Scientist: An arginine sits in a loop of our target, chloramphenicol acetyltransferase, beside a helical stretch of hydrophobic and basic residues. A 72-residue minibinder is modelled against this site.

Target: MGIIKTIKLLRCKLLILKHKNITIGENSTFGRGTVFYAPNKMTIGNNVYIGKYCSFETDIEISDDVLFGNNVGLIGKYDHDYSCIGKSIKDSPWIGEQDYCFKGKNLKIVIERDTWIGYGAVIVSGVRIGRGSVVAAGSLVLKDVEPYTIVAGNPARKITKRFTADQIEEHELLYTGNENGE

Starting binder: DDDEEFEDYLDIKDLLEQIESYMKELEEELANSDGEDAEELRKLLKELNSEADKLKKAFKEMFGDDFEDEDN

Backbone model:
Amino acid sequence: MGIIKTIKLLRCKLLILKHKNITIGENSTFGRGTVFYAPNKMTIGNNVYIGKYCSFETDIEISDDVLFGNNVGLIGKYDHDYSCIGKSIKDSPWIGEQDYCFKGKNLKIVIERDTWIGYGAVIVSGVRIGRGSVVAAGSLVLKDVEPYTIVAGNPARKITKRFTADQIEEHELLYTGNENGE
Amino acid sequence: DDDEEFEDYLDIKDLLEQIESYMKELEEELANSDGEDAEELRKLLKELNSEADKLKKAFKEMFGDDFEDEDN
């Protein structure tokens, strides 16, 4: 086994050992400097590539066959309670506190199968990235992305579809990704 | 390529530091444990130490120097 593969496997093993609320599936890897935190839960599926220096710091569900570039941020939208009259935000409750009750407590990011999240993109909690979609480099995604859609910009908006309708149908028939639930 | 070799150096060094730091935490936990909890910690420490040794060997083969092991 090559040293690079060994490094990748050990990173994943350490992640699971150190974080009881985080799981990562088979054939999935992440690069040096990438950090993980979830107030409640984070699941990463099979065959996922995560680049270097990413910050996955909210509740997240990542399905199979997802590609992340370097410097991707998956972050909480409401990690700090900014509604407390008479208190600074720094001194207000934070989502990591056990009894946090501000909005966003149950929000998560969902990234469906066969997606590409480009270098330096940022996605906030509460957003779903539909299967087969592409988030262009440097995009700020504040809203759901429909399946097979390419989005770009700050804030991100639809640029085009990845495939025509007929191509989507053909792709789905030929695609043999994750076989969970068979 | 010098850039790729430097990235590999950083990857191995970072991972070894993380493993050794985590092992230190587990050794402290072991000192306060007994019975089945202590035995599980010993098994984990043995596994982590084996993985660290593999990485140290690979580091020496790639770079010709021993990794700094300040405590062992």

Colleague: Two binder helices lie against that stretch, while acidic side chains reach the arginine, target R32. Structures and outcomes alike are computed predictions, not measurements. Each mutant is compared with the best design so far, the parent sequence.

Scientist: Binder E7, in the opening loop, forms salt bridges with target R32 and K52. How does E7->K affect recognition of the target?

Colleague: Predicted recognition suffers, and the binder cannot be placed reliably. Lysine probably turns attraction to those basic residues into repulsion. E7 stays.

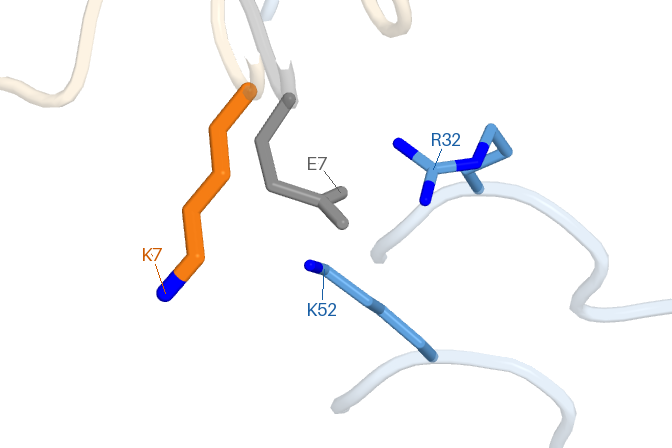
Binder E7->K near target R32 and K52, with the old side chain gray, the new one orange and target residues blue. In every panel, a dashed line is a polar contact in that particular model; the text goes by what most predictions agree on, which may be fewer bonds.

Scientist: E7->P alters the same bridging residue, while I12->T replaces a first-helix contact with target I3 and I7. Is this mutant a stronger binder?

Colleague: No, it is predicted to be weaker, with an uncertain placement. Proline removes the charge and threonine offers less hydrophobic surface, so either could be responsible. Neither is kept.

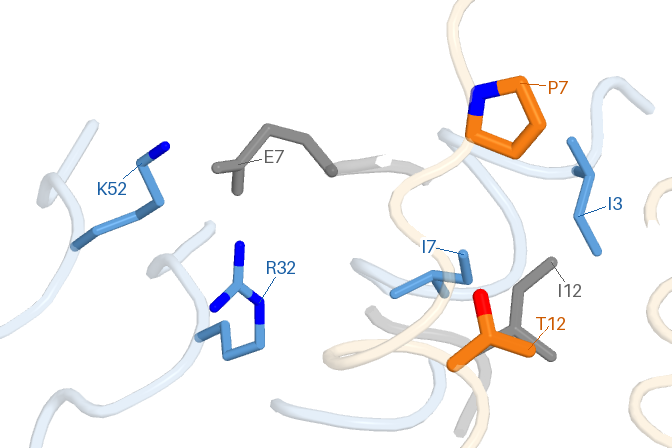
Binder E7->P and I12->T, laid onto the earlier design's pose, with target I3, I7, R32 and K52.

Scientist: Binder F6, in the loop, makes no lasting contact, and E51, in the second helix, rests against target L10. In which direction do F6->E and E51->D push binding?

Colleague: Upward in the prediction, so both enter the parent sequence. D51 keeps the contact with target L10 and adds a salt bridge to K13, while E6 remains unengaged. The shorter acid may position its charge better, but E6 also adds negative charge facing a basic site, so the credit is unresolved.

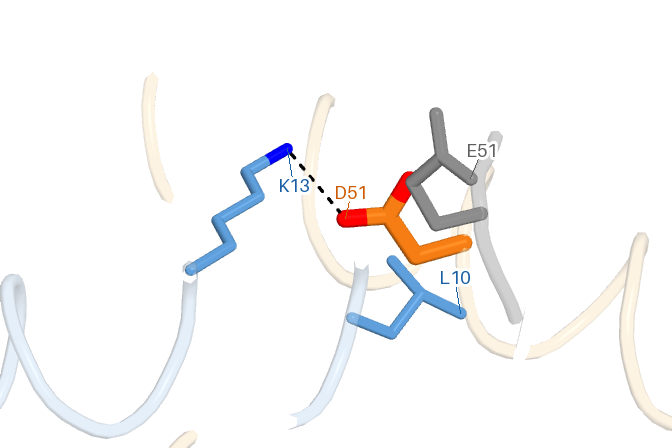
Binder E51->D with target L10 and K13.

Scientist: The binder's own L10, in the first helix, leans on target R32. Is the L10->E mutant tighter or looser than the parent sequence?

Colleague: Far looser, as modelled, so it is set aside. E10 only grazes R32, and the binder shifts. Binder D14 loses its salt bridge to target R11, binder L15 its packing there, and binder E47 its packing against target K13. In this sequence, leucine may steady the arrangement by lying along the arginine.

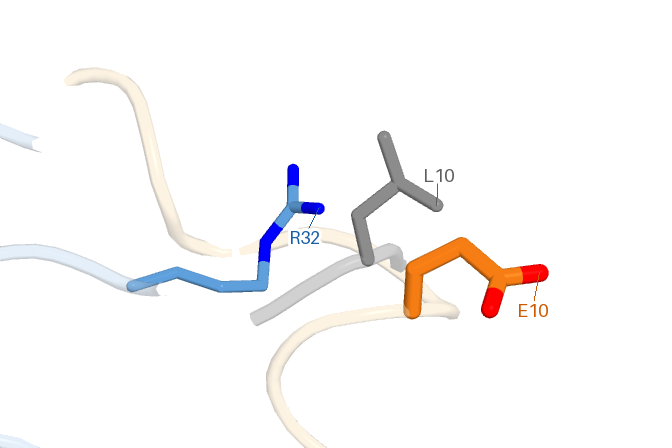
Binder L10->E with target R32.

Scientist: In the binder's second helix, L44 touches target L17 and L55 touches target L10. Would L44->G with L55->W mature affinity?

Colleague: No, the pair sharply erodes predicted affinity and leaves no dependable arrangement. Glycine removes a hydrophobic contact and can destabilise a helix, while tryptophan may be too bulky. Their effects cannot be separated, and both leucines stay.

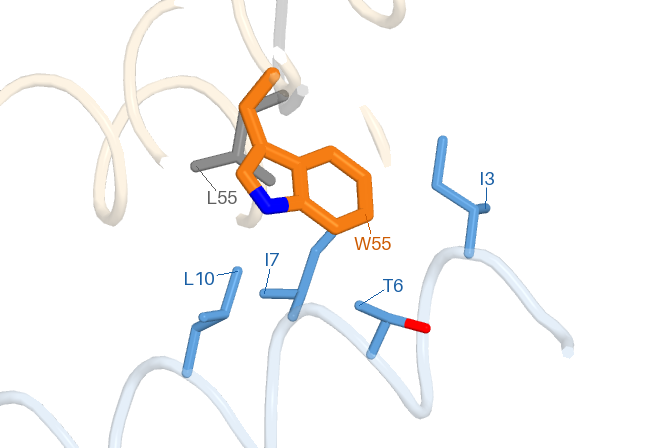
Binder L55->W with target I3, T6, I7 and L10.

Scientist: Binder Y22, in the first helix, contacts target L14, L17 and K18 and hydrogen-bonds to the L17 backbone. What does Y22->I do to recognition?

Colleague: Computed recognition suffers, so tyrosine remains. Isoleucine still meets target L14 and L17 but loses K18 and the hydrogen bond, suggesting that tyrosine's reach and hydroxyl matter. Binder L48 picks up target L17, while binder D14 and E47 lose contacts.

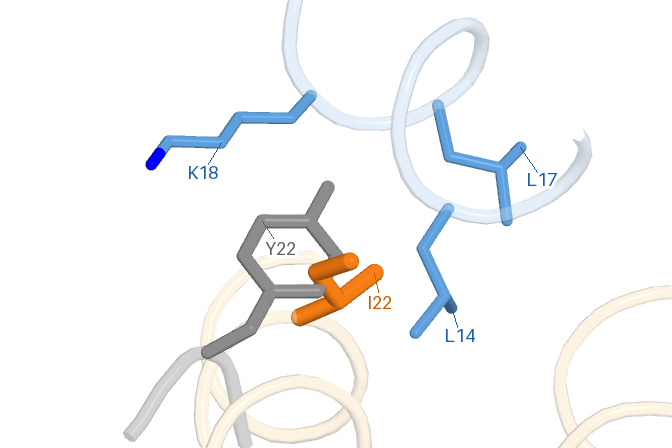
Binder Y22->I with target L14, L17 and K18.

Scientist: Suppose Y22->V replaces that tyrosine, and D51->M replaces the acid touching target L10 and bridging to K13. Is that a stronger binder?

Colleague: No, it is predicted to be much weaker, and both edits are dropped. V22 touches target L14 and K18, and M51 lies against target L10 and K13, but the hydrogen bond and salt bridge are gone. Nonpolar contact alone seems a poor substitute.

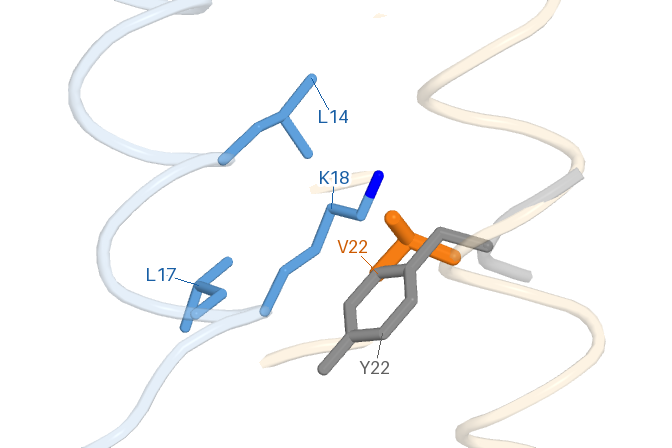
Binder Y22->V with target L14, L17 and K18.

Scientist: Binder E29, further along the first helix, has no regular partner on the target. Which way does E29->K push binding?

Colleague: Nowhere; predicted binding stays about where it is. Lysine finds no partner either, which probably explains why the charge reversal is tolerated. The parent sequence keeps E29.

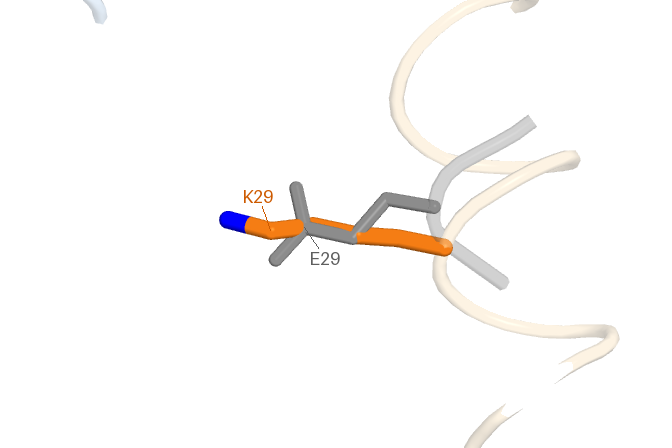
Binder E29->K, with no target residue close enough to draw.

Scientist: Binder I19, in the first helix, just brushes target L14. Is the I19->Y mutant tighter or looser?

Colleague: Tighter in the prediction, and it becomes the parent sequence. Y19 settles against target L10 and L14 and hydrogen-bonds to the L10 backbone, apparently spanning a gap that isoleucine cannot. Binder I12 gains packing with target I7, and binder D51 with target K13. Meanwhile, binder D11 trades its salt bridge to target R11 for a backbone hydrogen bond, and Y22 loses its packing against target L17.

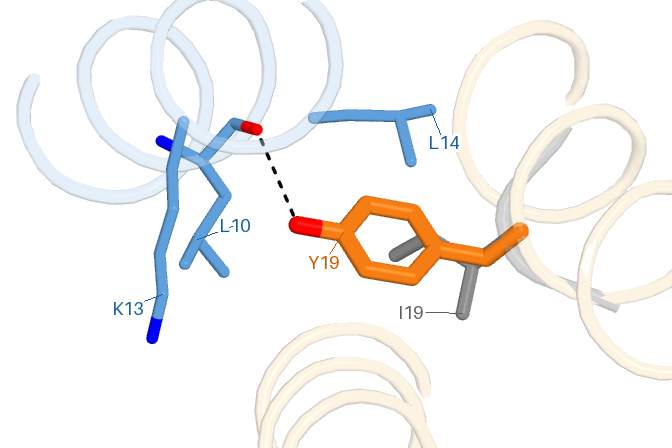
Binder I19->Y with target L10, K13 and L14.

Scientist: Binder L10 touches target R32, binder I12 touches target I7, and D53, in the second helix, has no stable contact. Would L10->E, I12->L and D53->N together mature affinity?

Colleague: Yes, predicted affinity improves, and all three are carried forward. E10 only skims R32, L12 still meets I7, and N53 stays unengaged. The clearer change is at binder E7, which leaves target R32 and K52 to lie against I4 and I7 and form a salt bridge with R11. Binder D14 loses its own bridge to R11. That rearrangement may explain the gain, but no single edit can claim it. Since L10->E alone does so poorly in an earlier parent sequence, context seems to matter.

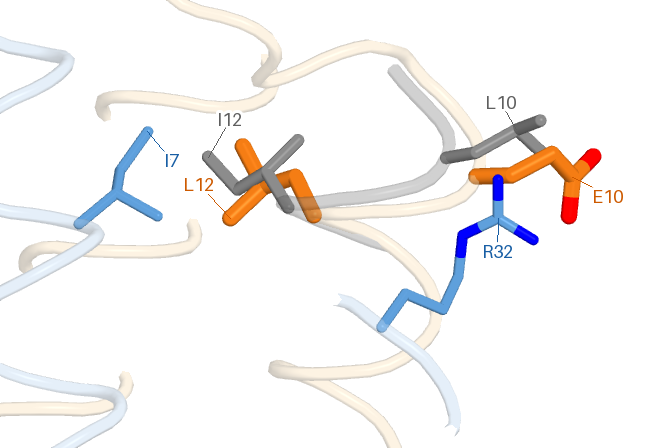
Binder I12->L and L10->E with target I7 and R32.

Scientist: D1, at the binder's tip, makes no persistent contact, and Q18, in the first helix, grazes target L14. How do D1->S and Q18->D affect recognition?

Colleague: Predicted recognition suffers, so neither is adopted. Both positions engage the target as little as before, and binder D14 even gains a salt bridge to target R32. The contacts do not explain this result.

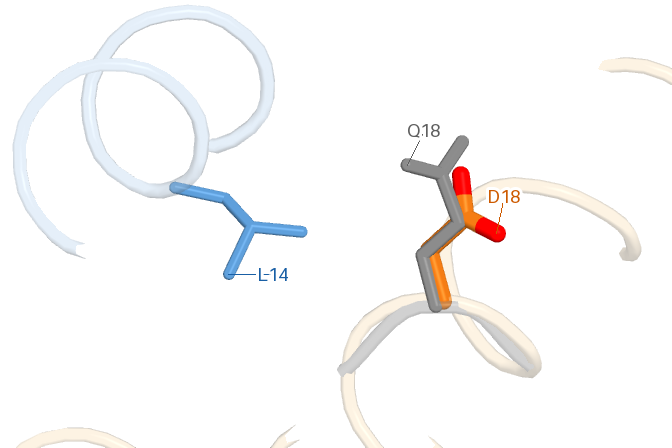
Binder Q18->D with target L14.

Scientist: Binder Y22 now touches target L14 and K18 and bonds to the L17 backbone. Binder D51 touches target L10 and pairs with K13. Does Y22->I with D51->V make a stronger binder?

Colleague: No, a far weaker one by prediction, with no reliable placement. Isoleucine cannot make that hydrogen bond, nor valine that salt bridge, which plausibly accounts for the drop. Y22 and D51 stay.

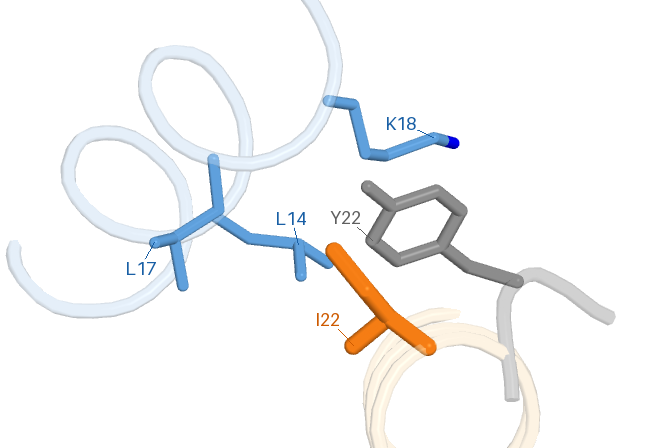
Binder Y22->I beside target L14, L17 and K18.

Scientist: Y19->M replaces the tyrosine against target L10 and L14, and L44->M replaces the leucine against target L17. In which direction do they push binding?

Colleague: Steeply downward in the model, so both are discarded. M19 hardly reaches L14 and has no backbone hydrogen bond, while M44 makes no lasting contact. The binder shifts, its L48 meeting target L17 and its E7 leaving target I4, I7 and R11 for K52. Either flexible methionine may fit less well than the residue it replaces.

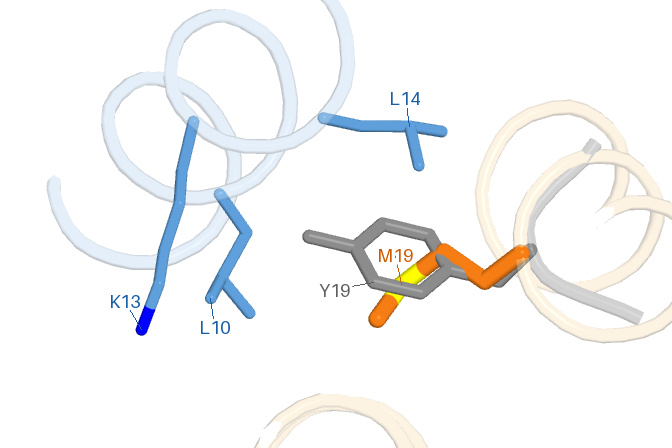
Binder Y19->M with target L10, K13 and L14.

Scientist: In the parent sequence, E7 lies against target I4 and I7 and bridges to R11. Is the E7->N mutant tighter or looser?

Colleague: Looser, as computed, so E7 is retained. Asparagine exchanges those contacts for a hydrogen bond to target R32. Being shorter and neutral, it probably lacks the reach and charge that suit this spot.

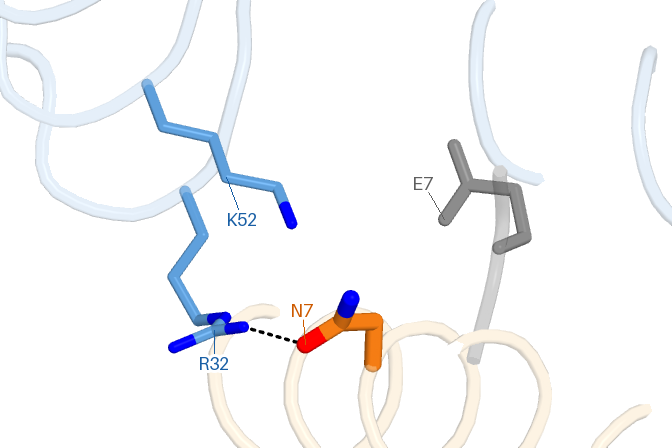
Binder E7->N with target R32 and K52, the old binder laid onto the new pose.

Scientist: Binder A58, in the second helix, sits against target I3 and I7, while binder loop residues S33 and D65 have no consistent contacts. Would S33->A, A58->G and D65->E mature affinity?

Colleague: No, they erode predicted affinity, and none is kept. G58 scarcely meets I3, and the binder moves. Its E7 returns from target I4, I7 and R11 to R32 and K52, and its D14 regains the bridge to R11. Losing alanine's methyl group is a plausible cause, though the loop edits may contribute.

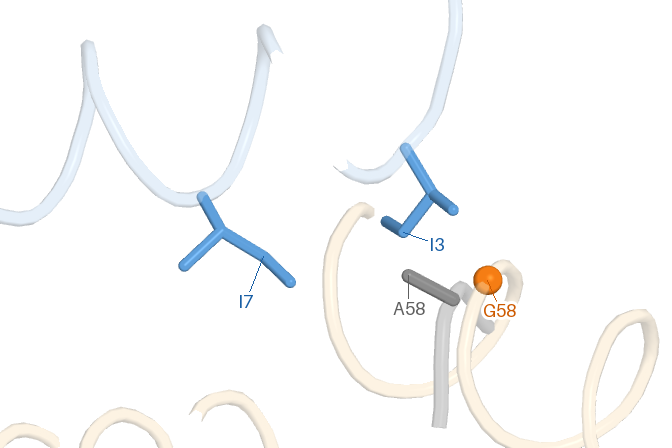
Binder A58->G with target I3 and I7.

Scientist: Y19->I puts the starting residue back in place of the tyrosine that contacts target L10 and L14. What is the effect on recognition?

Colleague: Predicted recognition suffers greatly, so Y19 stays. Isoleucine merely brushes L14, and the backbone hydrogen bond disappears. As the binder shifts, E7 leaves target I4, I7 and R11 for K52. Binder D11 regains a bridge to target R11 and binder L15 meets target I7, evidently without compensating. This single edit supports tyrosine's importance, though it cannot separate the ring's role from the hydroxyl's.

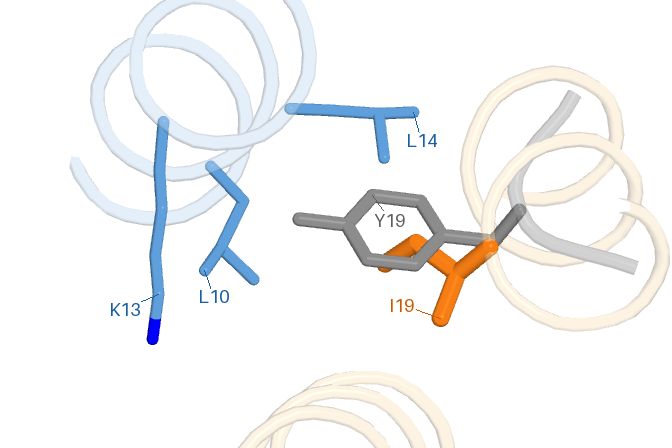
Binder Y19->I with target L10, K13 and L14.

Scientist: L15->E changes a first-helix leucine resting on target R11, and Y22->H changes the tyrosine at target L14, L17 and K18. Is this mutant stronger than the parent sequence?

Colleague: No, it is expected to be far weaker, and its position on the target is unresolved. Glutamate may bring charge too near the hydrophobic face, despite the nearby arginine, and histidine may be too short for tyrosine's hydrogen bond. Neither edit goes forward.

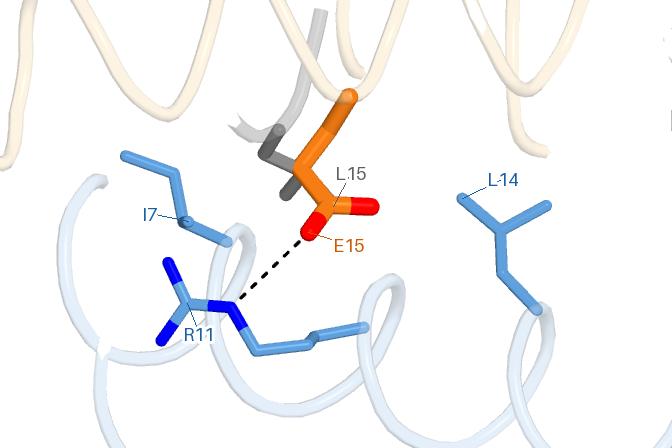
Binder L15->E with target I7, R11 and L14.

Scientist: Binder D11, in the first helix, has a salt bridge to target R32 and a backbone hydrogen bond with R11. Which way does D11->W push binding when Y22->D also replaces the tyrosine bonded to target L17?

Colleague: Far downward in the prediction, with no trustworthy placement, so both are rejected. Tryptophan puts uncharged bulk beside the arginines, and aspartate puts a short, charged group beside leucines. Either could disrupt the interface.

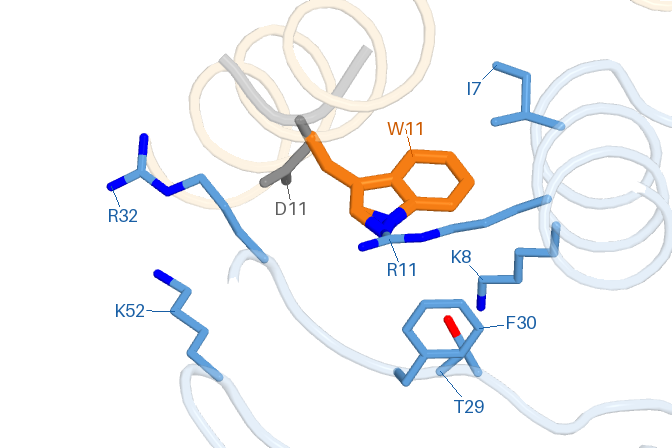
Binder D11->W with nearby target residues, including I7, R11, R32 and K52.

Scientist: Which design comes out best overall?

Colleague: The one carrying F6->E, L10->E, I12->L, I19->Y, E51->D and D53->N. It is predicted to bind far better than the start, with a confidently modelled interface.

Final binder: DDDEEEEDYEDLKDLLEQYESYMKELEEELANSDGEDAEELRKLLKELNSDANKLKKAFKEMFGDDFEDEDN

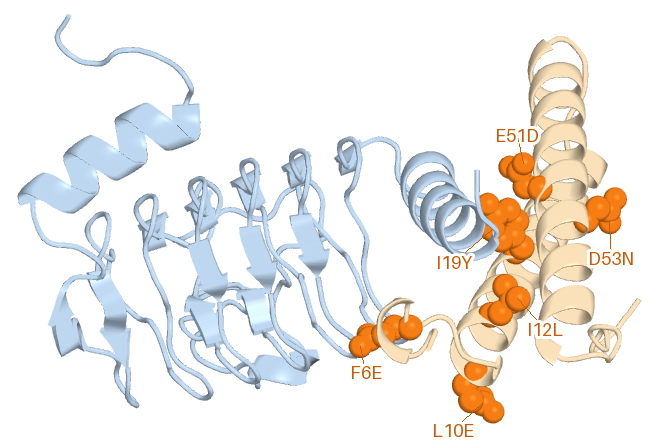
The final complex, with the target pale blue, the binder pale orange and side chains that differ from the start as orange spheres.

Scientist: So what does this target want from a binder?

Colleague: The predictions favor tyrosines at binder positions 19 and 22, lying against the target helix and hydrogen-bonding to its backbone at L10 and L17. They also favor glutamate at binder position 7, reaching target R11. Single edits support each of these choices.

Combined edits suggest, less certainly, keeping aspartates at binder positions 11 and 51 for target R32 and K13. The same goes for the nonpolar contacts made by binder L12, L15, L44, L55 and A58 along the target helix, from I3 to L17.

The predictions argue against shrinking either tyrosine or removing the salt-bridging acids, and more tentatively against glycine or extra bulk at the second helix's nonpolar contacts. Nor does placing an acid near an arginine guarantee a gain, since the leucine it replaces may already be making a useful contact.